# Residue replacements in a minibinder against a GAF domain-containing protein

The target is a GAF domain-containing protein from Cyanophyceae.

Target sequence: MGVPAKVIKSRKSGEQVTSAYPENNATDDSLVEEEKTTKLNNQLPHKDVAIAGLTLQKLLHQLLEYIGKVINVSTVTVLLRTEDQQHLIVYASVGLEDEITAEIKIPFGQGFAGRVAADCKPIIVEDLSKIEIFSPILRNKGLSSMLGVPLQVNGQIVGVFHVGTIISRQFTSDEVKLMQLIADCIAWLLTRTDVLLVNVSQASGICRLFTLTRLLNSLWQQFKFLVQFFANKLATRQIKFTFC

Starting binder, 76 residues: SDDDEGLSPEERRERLMAMLRGHVNLLVEMARKQGIKVTKEELFDYMKRYLKKEGIDLTDEEWERLKEFIDEAFNQ

In silico complex, binder last:
């Protein structure tokens, strides 16, 4: 029913392959050292922020698993813009998790995700063999089709959300709307996490982790509620259009 | 969960209703942003199915409050 938005030919991307692997034992060692030091002192907000960041990544991974099942795609990925504003890094993924450990950095405007970010518009690729892919991990995954949408907060791009399928797939305009809704929910979640971290830093003592966990679970429930509604609504409308 | 051990039954119900209000407001906001038509009836029917699936029983008063949350969201 819907006409695909368009296929965008890509420029040849510059490949950056680093040999440094992100199995970051320093981060784990830092947390252990901080825990030993902070048993008597609960006034170390960097440790709470680092734990909250890991919890948010785990929550987002669970949400991506849910999304992948709901819309039947092979990969589901969130990239966030770096502080220097020049790159995207993979923050969470189902199906491309190795991009996180390889610390893939995608320059703005390059590759699939970089073009989604620079254009700040959805991009559909029905045949990945016809475009340049910056990430070698993504290139080698065997995906046939992808859909990417920007993540925006207050009109400013903060990242990219994309899905990929092994089997060739034509994404409809309703599916693009659903993906943009999901991206808007993810952006909302990220914004609310900043508010939650401020509120948790004002809470005293050991209750900070309980409060954070409870609030993150509440956000997860709200996200699931939204995604389930719109996935059902848009899939139902698409089925009806198919039988017209 | 563990945090619920410190709340009175009334506080737990108010937290539930605040969560449901948040669900409604965000759903309607997201639908408007994308130009997707949603009716009050669709949303209310979905809320009934959602709450049943979650094992949450509302009182008659809480159902009326939920209808008010829906009315308010559509009037924005």
């Amino acid at each position: 029913m819907g006409v695909p938005a368009k296929v965008i030919k890509s420029r040849k991307s510059g490949e950056q392959v680093t040999s440094a692997y992100p199995e970051n034992n320093a981060t784990d060692d830092s947390l252990v050292e901080e825990e030993k030091t902070t048993k008597l002192n609960n006034q170390l907000p960097h440790k709470d922020v680092a734990i909250a960041g890991l919890t948010l990544q785990k929550l987002l991974h669970q949400l991506l698993e849910y999304i992948g099942k709901v819309i039947n795609v092979s990969t589901v990925t969130v990239l966030l813009r770096t502080e220097d504003q020049q790159h995207l890094i993979v923050y969470a993924s189902v199906g491309l998790e190795d991009e996180i450990t390889a610390e893939i950095k995608i320059p703005f405007g390059q590759g699939f995700a970089g073009r989604v970010a620079a254009d700040c518009k959805p991009i559909i690729v029905e045949d990945l063999s016809k475009i340049e892919i910056f990430s070698p991990i993504l290139r080698n995954k065997g995906l046939s089709s992808m859909l990417g949408v920007p993540l925006q907060v207050n009109g400013q791009i903060v990242g990219v959300f994309h899905v990929g399928t092994i089997i060739s797939r034509q994404f409809t305009s309703d599916e693009v709307k659903l993906m943009q809704l999901i991206a808007d929910c993810i952006a909302w979640l990220l914004t609310r996490t900043d508010v939650l971290l401020v509120n948790v830093s004002q809470a005293s003592g050991i209750c900070r982790l309980f409060t954070l966990t409870r609030l993150l679970n509440s956000l997860w429930q709200q996200f699931k509620f939204l995604v389930q509604f719109f996935a059902n609504k848009l899939a139902t409308r698409q089925i009806k259009f198919t039988f017209c | 969960s563990d945090d619920d051990e410190g709340l009175s039954p009334e506080e737990r119900r108010e937290r539930l209703m605040a969560m449901l209000r948040g669900h409604v407001n965000l759903l309607v906001e997201m639908a408007r942003k994308q130009g997707i038509k949603v009716t009050k009836e669709e949303l209310f029917d979905y809320m009934k199915r959602y709450l049943k699936k979650e094992g949450i029983d509302l009182t008659d008063e809480e159902w009326e409050r939920l209808k008010e949350f829906i009315d308010e969201a559509f009037n924005q």

Every structure here, and every gain, loss or tie in binding, is a computational estimate rather than a measurement.

## Design 1: glutamate 42 to phenylalanine

Glu42, in the binder's second helix, forms a salt bridge with target Lys233. Is the phenylalanine variant predicted to bind more tightly than the starting design?

Result: No; predicted binding is far weaker. No reliable pose emerges, perhaps because an uncharged ring cannot preserve the salt bridge.

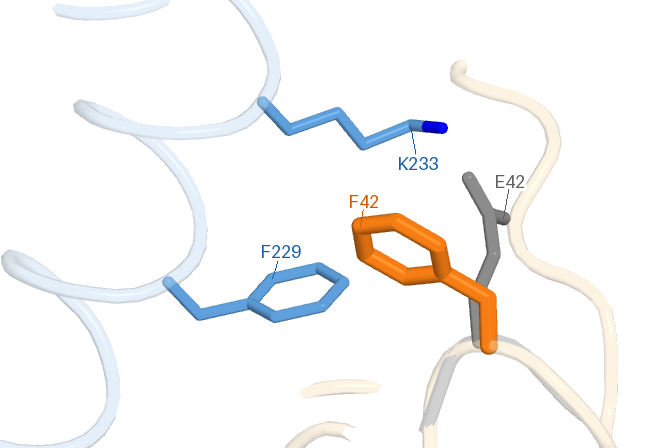
Glutamate 42 to phenylalanine near target Phe229 and Lys233, with the old side chain gray, the new one orange and target residues blue. Here and below, any dashes link polar atoms that lie close in one sampled model; a bond that most other predictions lack is treated as absent in the text.

## Design 2: histidine 23 to glutamate

His23, in the binder's first helix, rests against target Gln222 and Phe225. Does glutamate here damage the modelled interface?

Result: Yes, binding likely suffers badly. The binder cannot be placed with confidence. A small, negatively charged group probably covers Phe225 less well than a ring does.

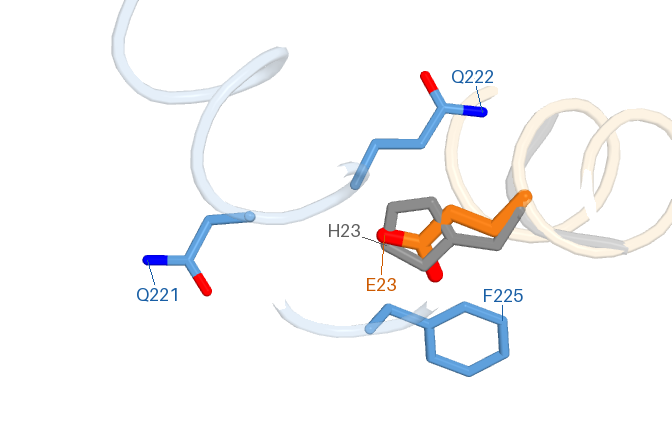
Histidine 23 to glutamate, with target Gln221, Gln222 and Phe225.

## Design 3: methionine 30 to proline

From the binder's first helix, Met30 reaches target Leu181, Asp184, Cys185 and Phe230. How would you describe the predicted impact of proline?

Result: Strongly negative, most likely. The pose becomes uncertain. Proline lacks methionine's reach and the backbone NH that a helix needs, so both packing and fold may suffer.

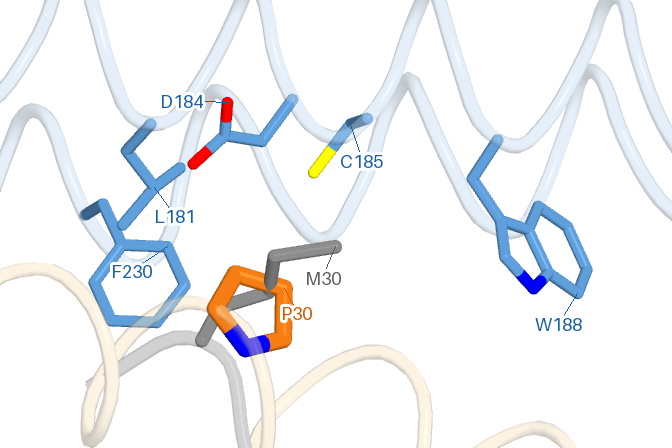
Methionine 30 to proline, with target Leu181, Asp184, Cys185, Trp188 and Phe230.

## Design 4: alanine 31 to proline

The next binder residue, Ala31, touches target Phe230. Is a proline variant predicted to bind more strongly?

Result: No, it appears to bind far more weakly. No dependable pose is found. Proline presumably distorts the helix where it lies close to the target.

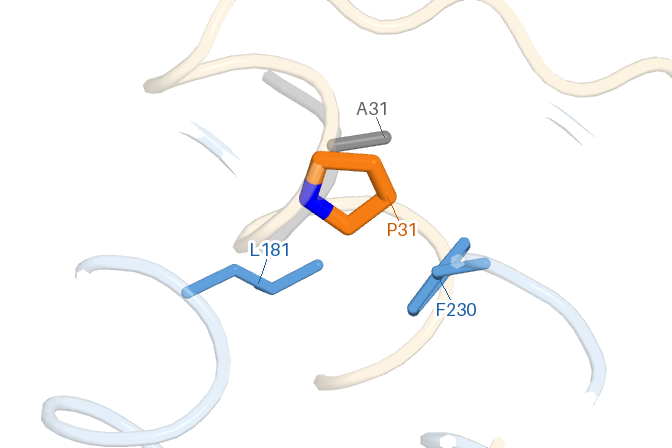
Alanine 31 to proline, with target Leu181 and Phe230.

## Design 5: leucine 27 to arginine

Leu27, in the binder's first helix, nestles among target Phe225, Leu226, Phe229 and Phe230. Does arginine give tighter predicted binding?

Result: No; computed binding is much weaker. The model offers no convincing pose. This hydrophobic cluster probably cannot accommodate a long, charged side chain.

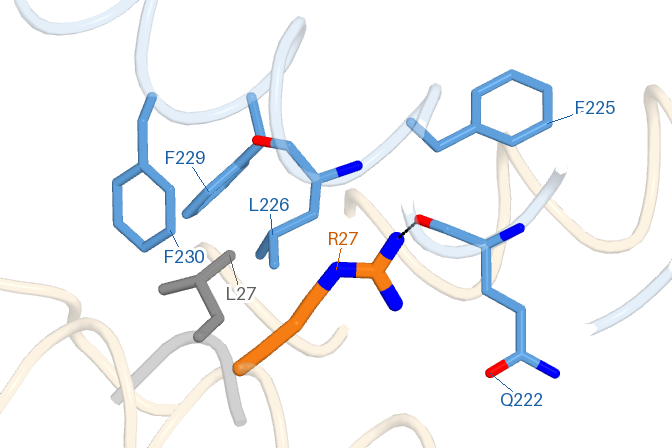
Leucine 27 to arginine, with target Gln222, Phe225, Leu226, Phe229 and Phe230.

## Design 6: glutamine 34 to arginine

Gln34, late in the binder's first helix, lies against target Gln180 and Leu181 and hydrogen-bonds to Asp184. Would you expect arginine to harm the interface?

Result: No, predicted binding benefits greatly. Arg34 keeps both packing partners and forms a salt bridge with Asp184, the likely source of the gain. Nearby, binder Met30 picks up target Leu226, while binder Ile36 loses target Phe230. This becomes the best design so far, and Arg34 is carried forward.

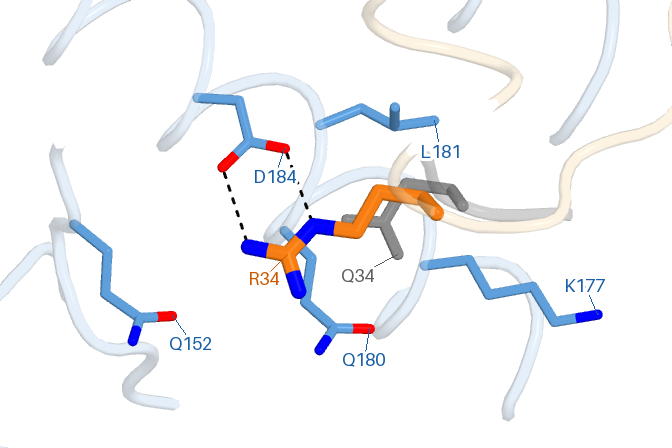
Glutamine 34 to arginine, with target Gln152, Lys177, Gln180, Leu181 and Asp184.

## Design 7: tyrosine 46 to isoleucine

Tyr46, in the binder's second helix, contacts target Phe225, Gln228 and Phe229 and hydrogen-bonds to the backbone of both phenylalanines. What impact would you predict for isoleucine?

Result: Most likely a large negative one. No trustworthy pose remains. Isoleucine is hydrophobic, but the site seems to need tyrosine's long ring and hydroxyl.

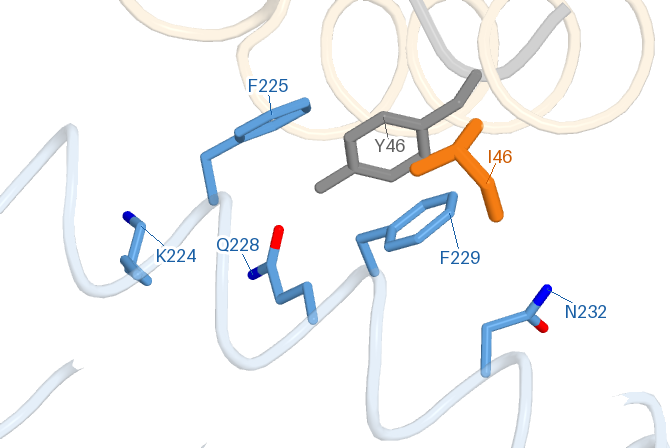
Tyrosine 46 to isoleucine, with target Lys224, Phe225, Gln228, Phe229 and Asn232.

## Design 8: leucine 27 to aspartate

Binder Leu27 still sits among target Phe225, Leu226, Phe229 and Phe230. Is aspartate predicted to strengthen binding?

Result: No, binding appears far weaker in the model. As with arginine, the binder has no clear placement, suggesting that burying either charge here is costly.

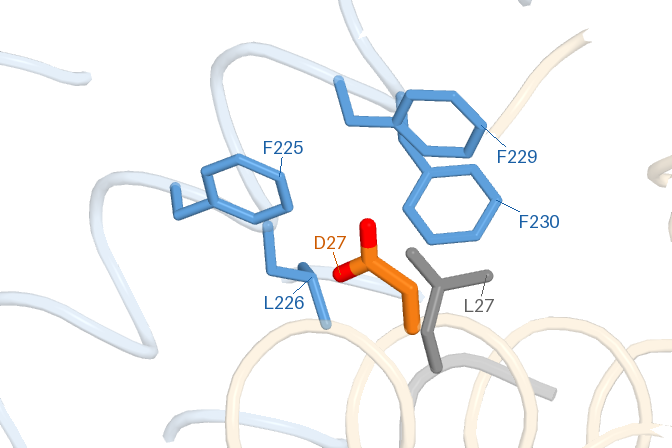
Leucine 27 to aspartate, with target Phe225, Leu226, Phe229 and Phe230.

## Design 9: arginine 34 to phenylalanine

Binder Arg34 touches target Gln180 and Leu181 and pairs with Asp184. Does phenylalanine bind more tightly in the prediction than the best design so far?

Result: No; predicted binding is weaker. The ring meets all three residues plus target Lys177, but the salt bridge is gone. Binder Met30 trades target Cys185, Trp188 and Leu226 for Leu181, and binder Ile36 regains target Phe230. Charge pairing seems more valuable here than added packing, so Arg34 stays.

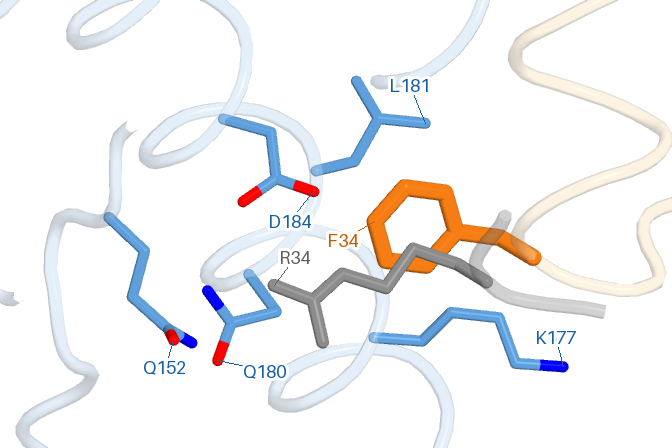
Arginine 34 to phenylalanine, with target Gln152, Lys177, Gln180, Leu181 and Asp184.

## Design 10: lysine 53 to glutamine

Lys53, in the binder's second helix, touches the target's last residue, Cys244. Does glutamine weaken the computed interface?

Result: No, predicted binding likely benefits. Gln53 only grazes target Gln228. Binder Leu27 loses target Phe230, and binder Lys33 loses its salt bridge with target Asp184, so the contacts do not explain the gain. Gln53 joins Arg34 in the best design so far.

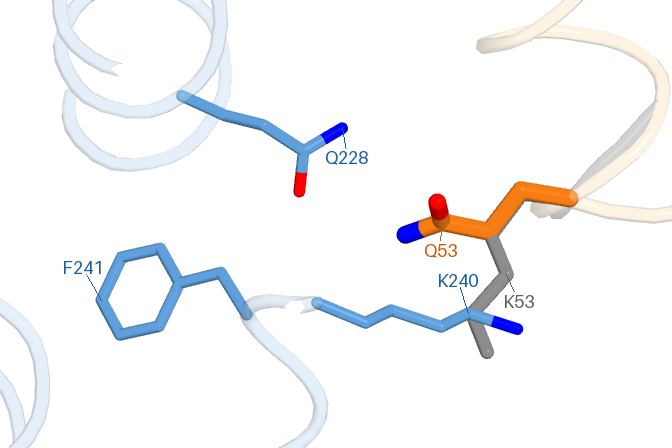
Lysine 53 to glutamine, with target Gln228, Lys240 and Phe241.

## Design 11: leucine 27 to isoleucine

Binder Leu27 now contacts target Phe225, Leu226 and Phe229. How would you describe the predicted effect of its isomer, isoleucine?

Result: Very negative, most likely. Ile27 keeps both phenylalanines but misses Leu226. Target Gln222 also loses its hydrogen bond to the backbone of binder Gly22 and its contact with binder Leu26. Branching closer to the backbone may seat the helix differently, so shape appears to matter as well as hydrophobicity.

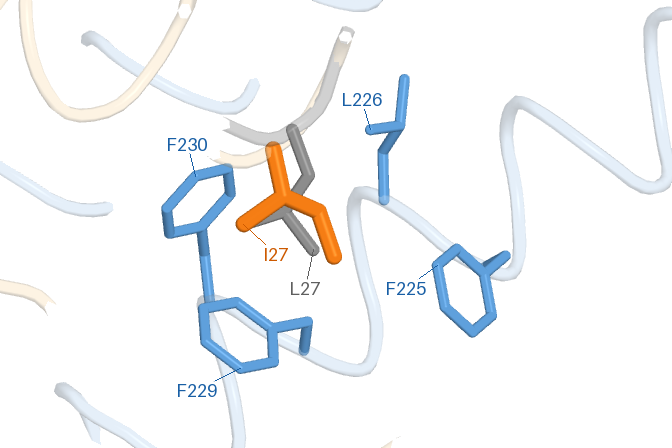
Leucine 27 to isoleucine, with target Phe225, Leu226, Phe229 and Phe230.

## Design 12: glutamate 5 to phenylalanine

Glu5, in a loop near the binder's N-terminus, makes no lasting contact with the target. Is phenylalanine predicted to improve binding?

Result: No, it appears comparable. Phe5 reaches target Phe210, but a contact from a probably mobile tail may add little. The replacement is not kept.

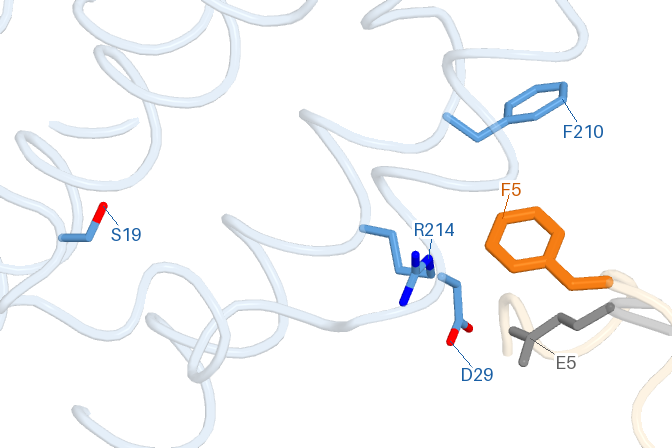
Glutamate 5 to phenylalanine, with target Ser19, Asp29, Phe210 and Arg214.

## Design 13: methionine 47 to glutamine

Met47, in the binder's second helix, leans on target Phe225. Does the glutamine variant bind more tightly in the model?

Result: No; modelled binding is weaker. Gln47 still touches Phe225, and binder Leu27 recovers target Phe230. A polar amide is probably a poorer partner for the ring than methionine's hydrophobic chain.

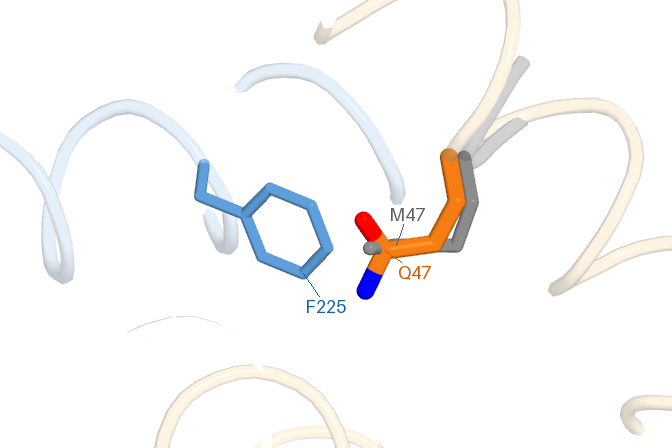
Methionine 47 to glutamine, with target Phe225.

## Design 14: tyrosine 46 to serine

Binder Tyr46 retains its contacts with target Phe225, Gln228 and Phe229, including the backbone hydrogen bonds. Would serine damage the predicted interface?

Result: Yes, computed binding likely suffers. Ser46 touches only Phe229, and the pose shifts, pulling binder Met30 off target Trp188 and binder Val38 off target Lys233. Serine has a hydroxyl but, like isoleucine, apparently lacks tyrosine's reach. Why it costs less than isoleucine is unclear.

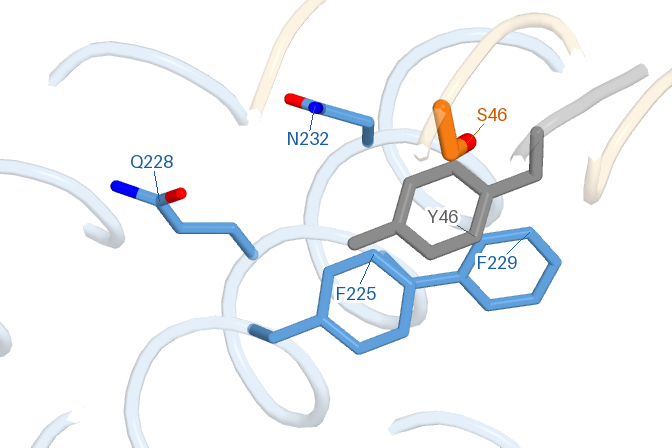
Tyrosine 46 to serine, with target Phe225, Gln228, Phe229 and Asn232.

## Design 15: valine 38 to histidine

Val38, in the loop between the binder's first two helices, sits against target Phe229 and Lys233. What impact do you expect from histidine?

Result: Sharply negative, the prediction suggests. His38 keeps only Phe229, and the binder moves. Its Met30 swaps target Trp188 for Asp184, while its Asp3 and Ile36 meet target Arg214 and Leu178, respectively. The larger, more polar ring probably does not fit valine's space.

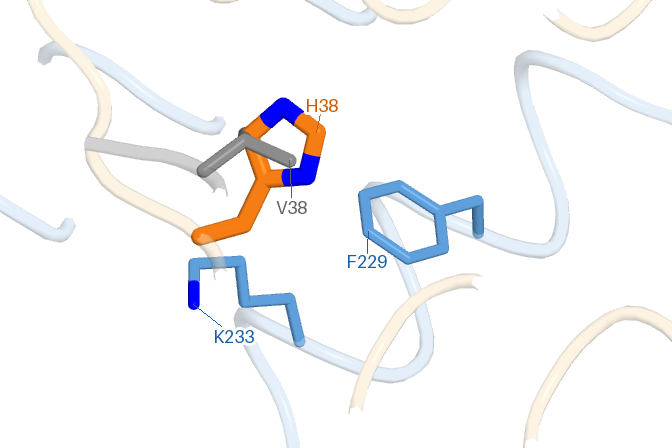
Valine 38 to histidine, with target Phe229 and Lys233.

## The final design and what the target favors

The best overall is design 10, combining glutamine 34 to arginine with lysine 53 to glutamine. It has a confidently modelled interface and is predicted to bind far better than the starting binder.

Final sequence: SDDDEGLSPEERRERLMAMLRGHVNLLVEMARKRGIKVTKEELFDYMKRYLKQEGIDLTDEEWERLKEFIDEAFNQ

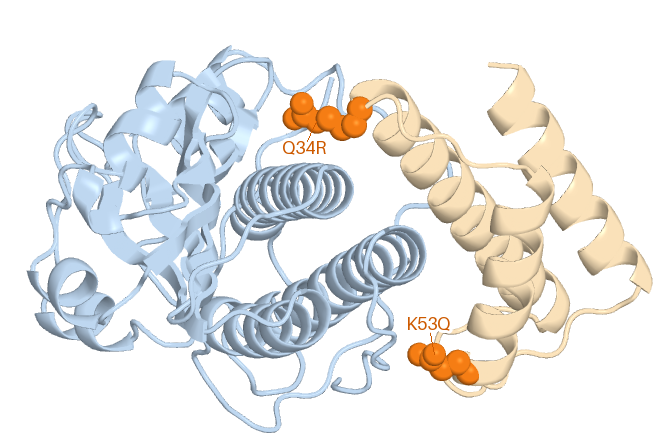
The final complex, with the target pale blue, the binder pale orange and the side chains that differ from the start as orange spheres.

The predictions favor close hydrophobic packing on target Phe225, Leu226, Phe229 and Phe230. In the binder, that means leucine at 27, methionine at 30 and 47, alanine at 31, compact valine at 38 and histidine at 23. Tyrosine at 46 supplies both a ring and hydrogen bonds to the target's backbone.

Beside this patch, they favor complementary charges: binder Arg34 against target Asp184, and binder Glu42 against target Lys233. Glutamine is preferred to lysine at binder position 53, for no evident reason.

They disfavor proline at binder positions 30 and 31, charge or isoleucine at 27, glutamate at 23, glutamine at 47, histidine at 38, shorter side chains at 46, and trading the salt bridge at 34 or 42 for an aromatic ring.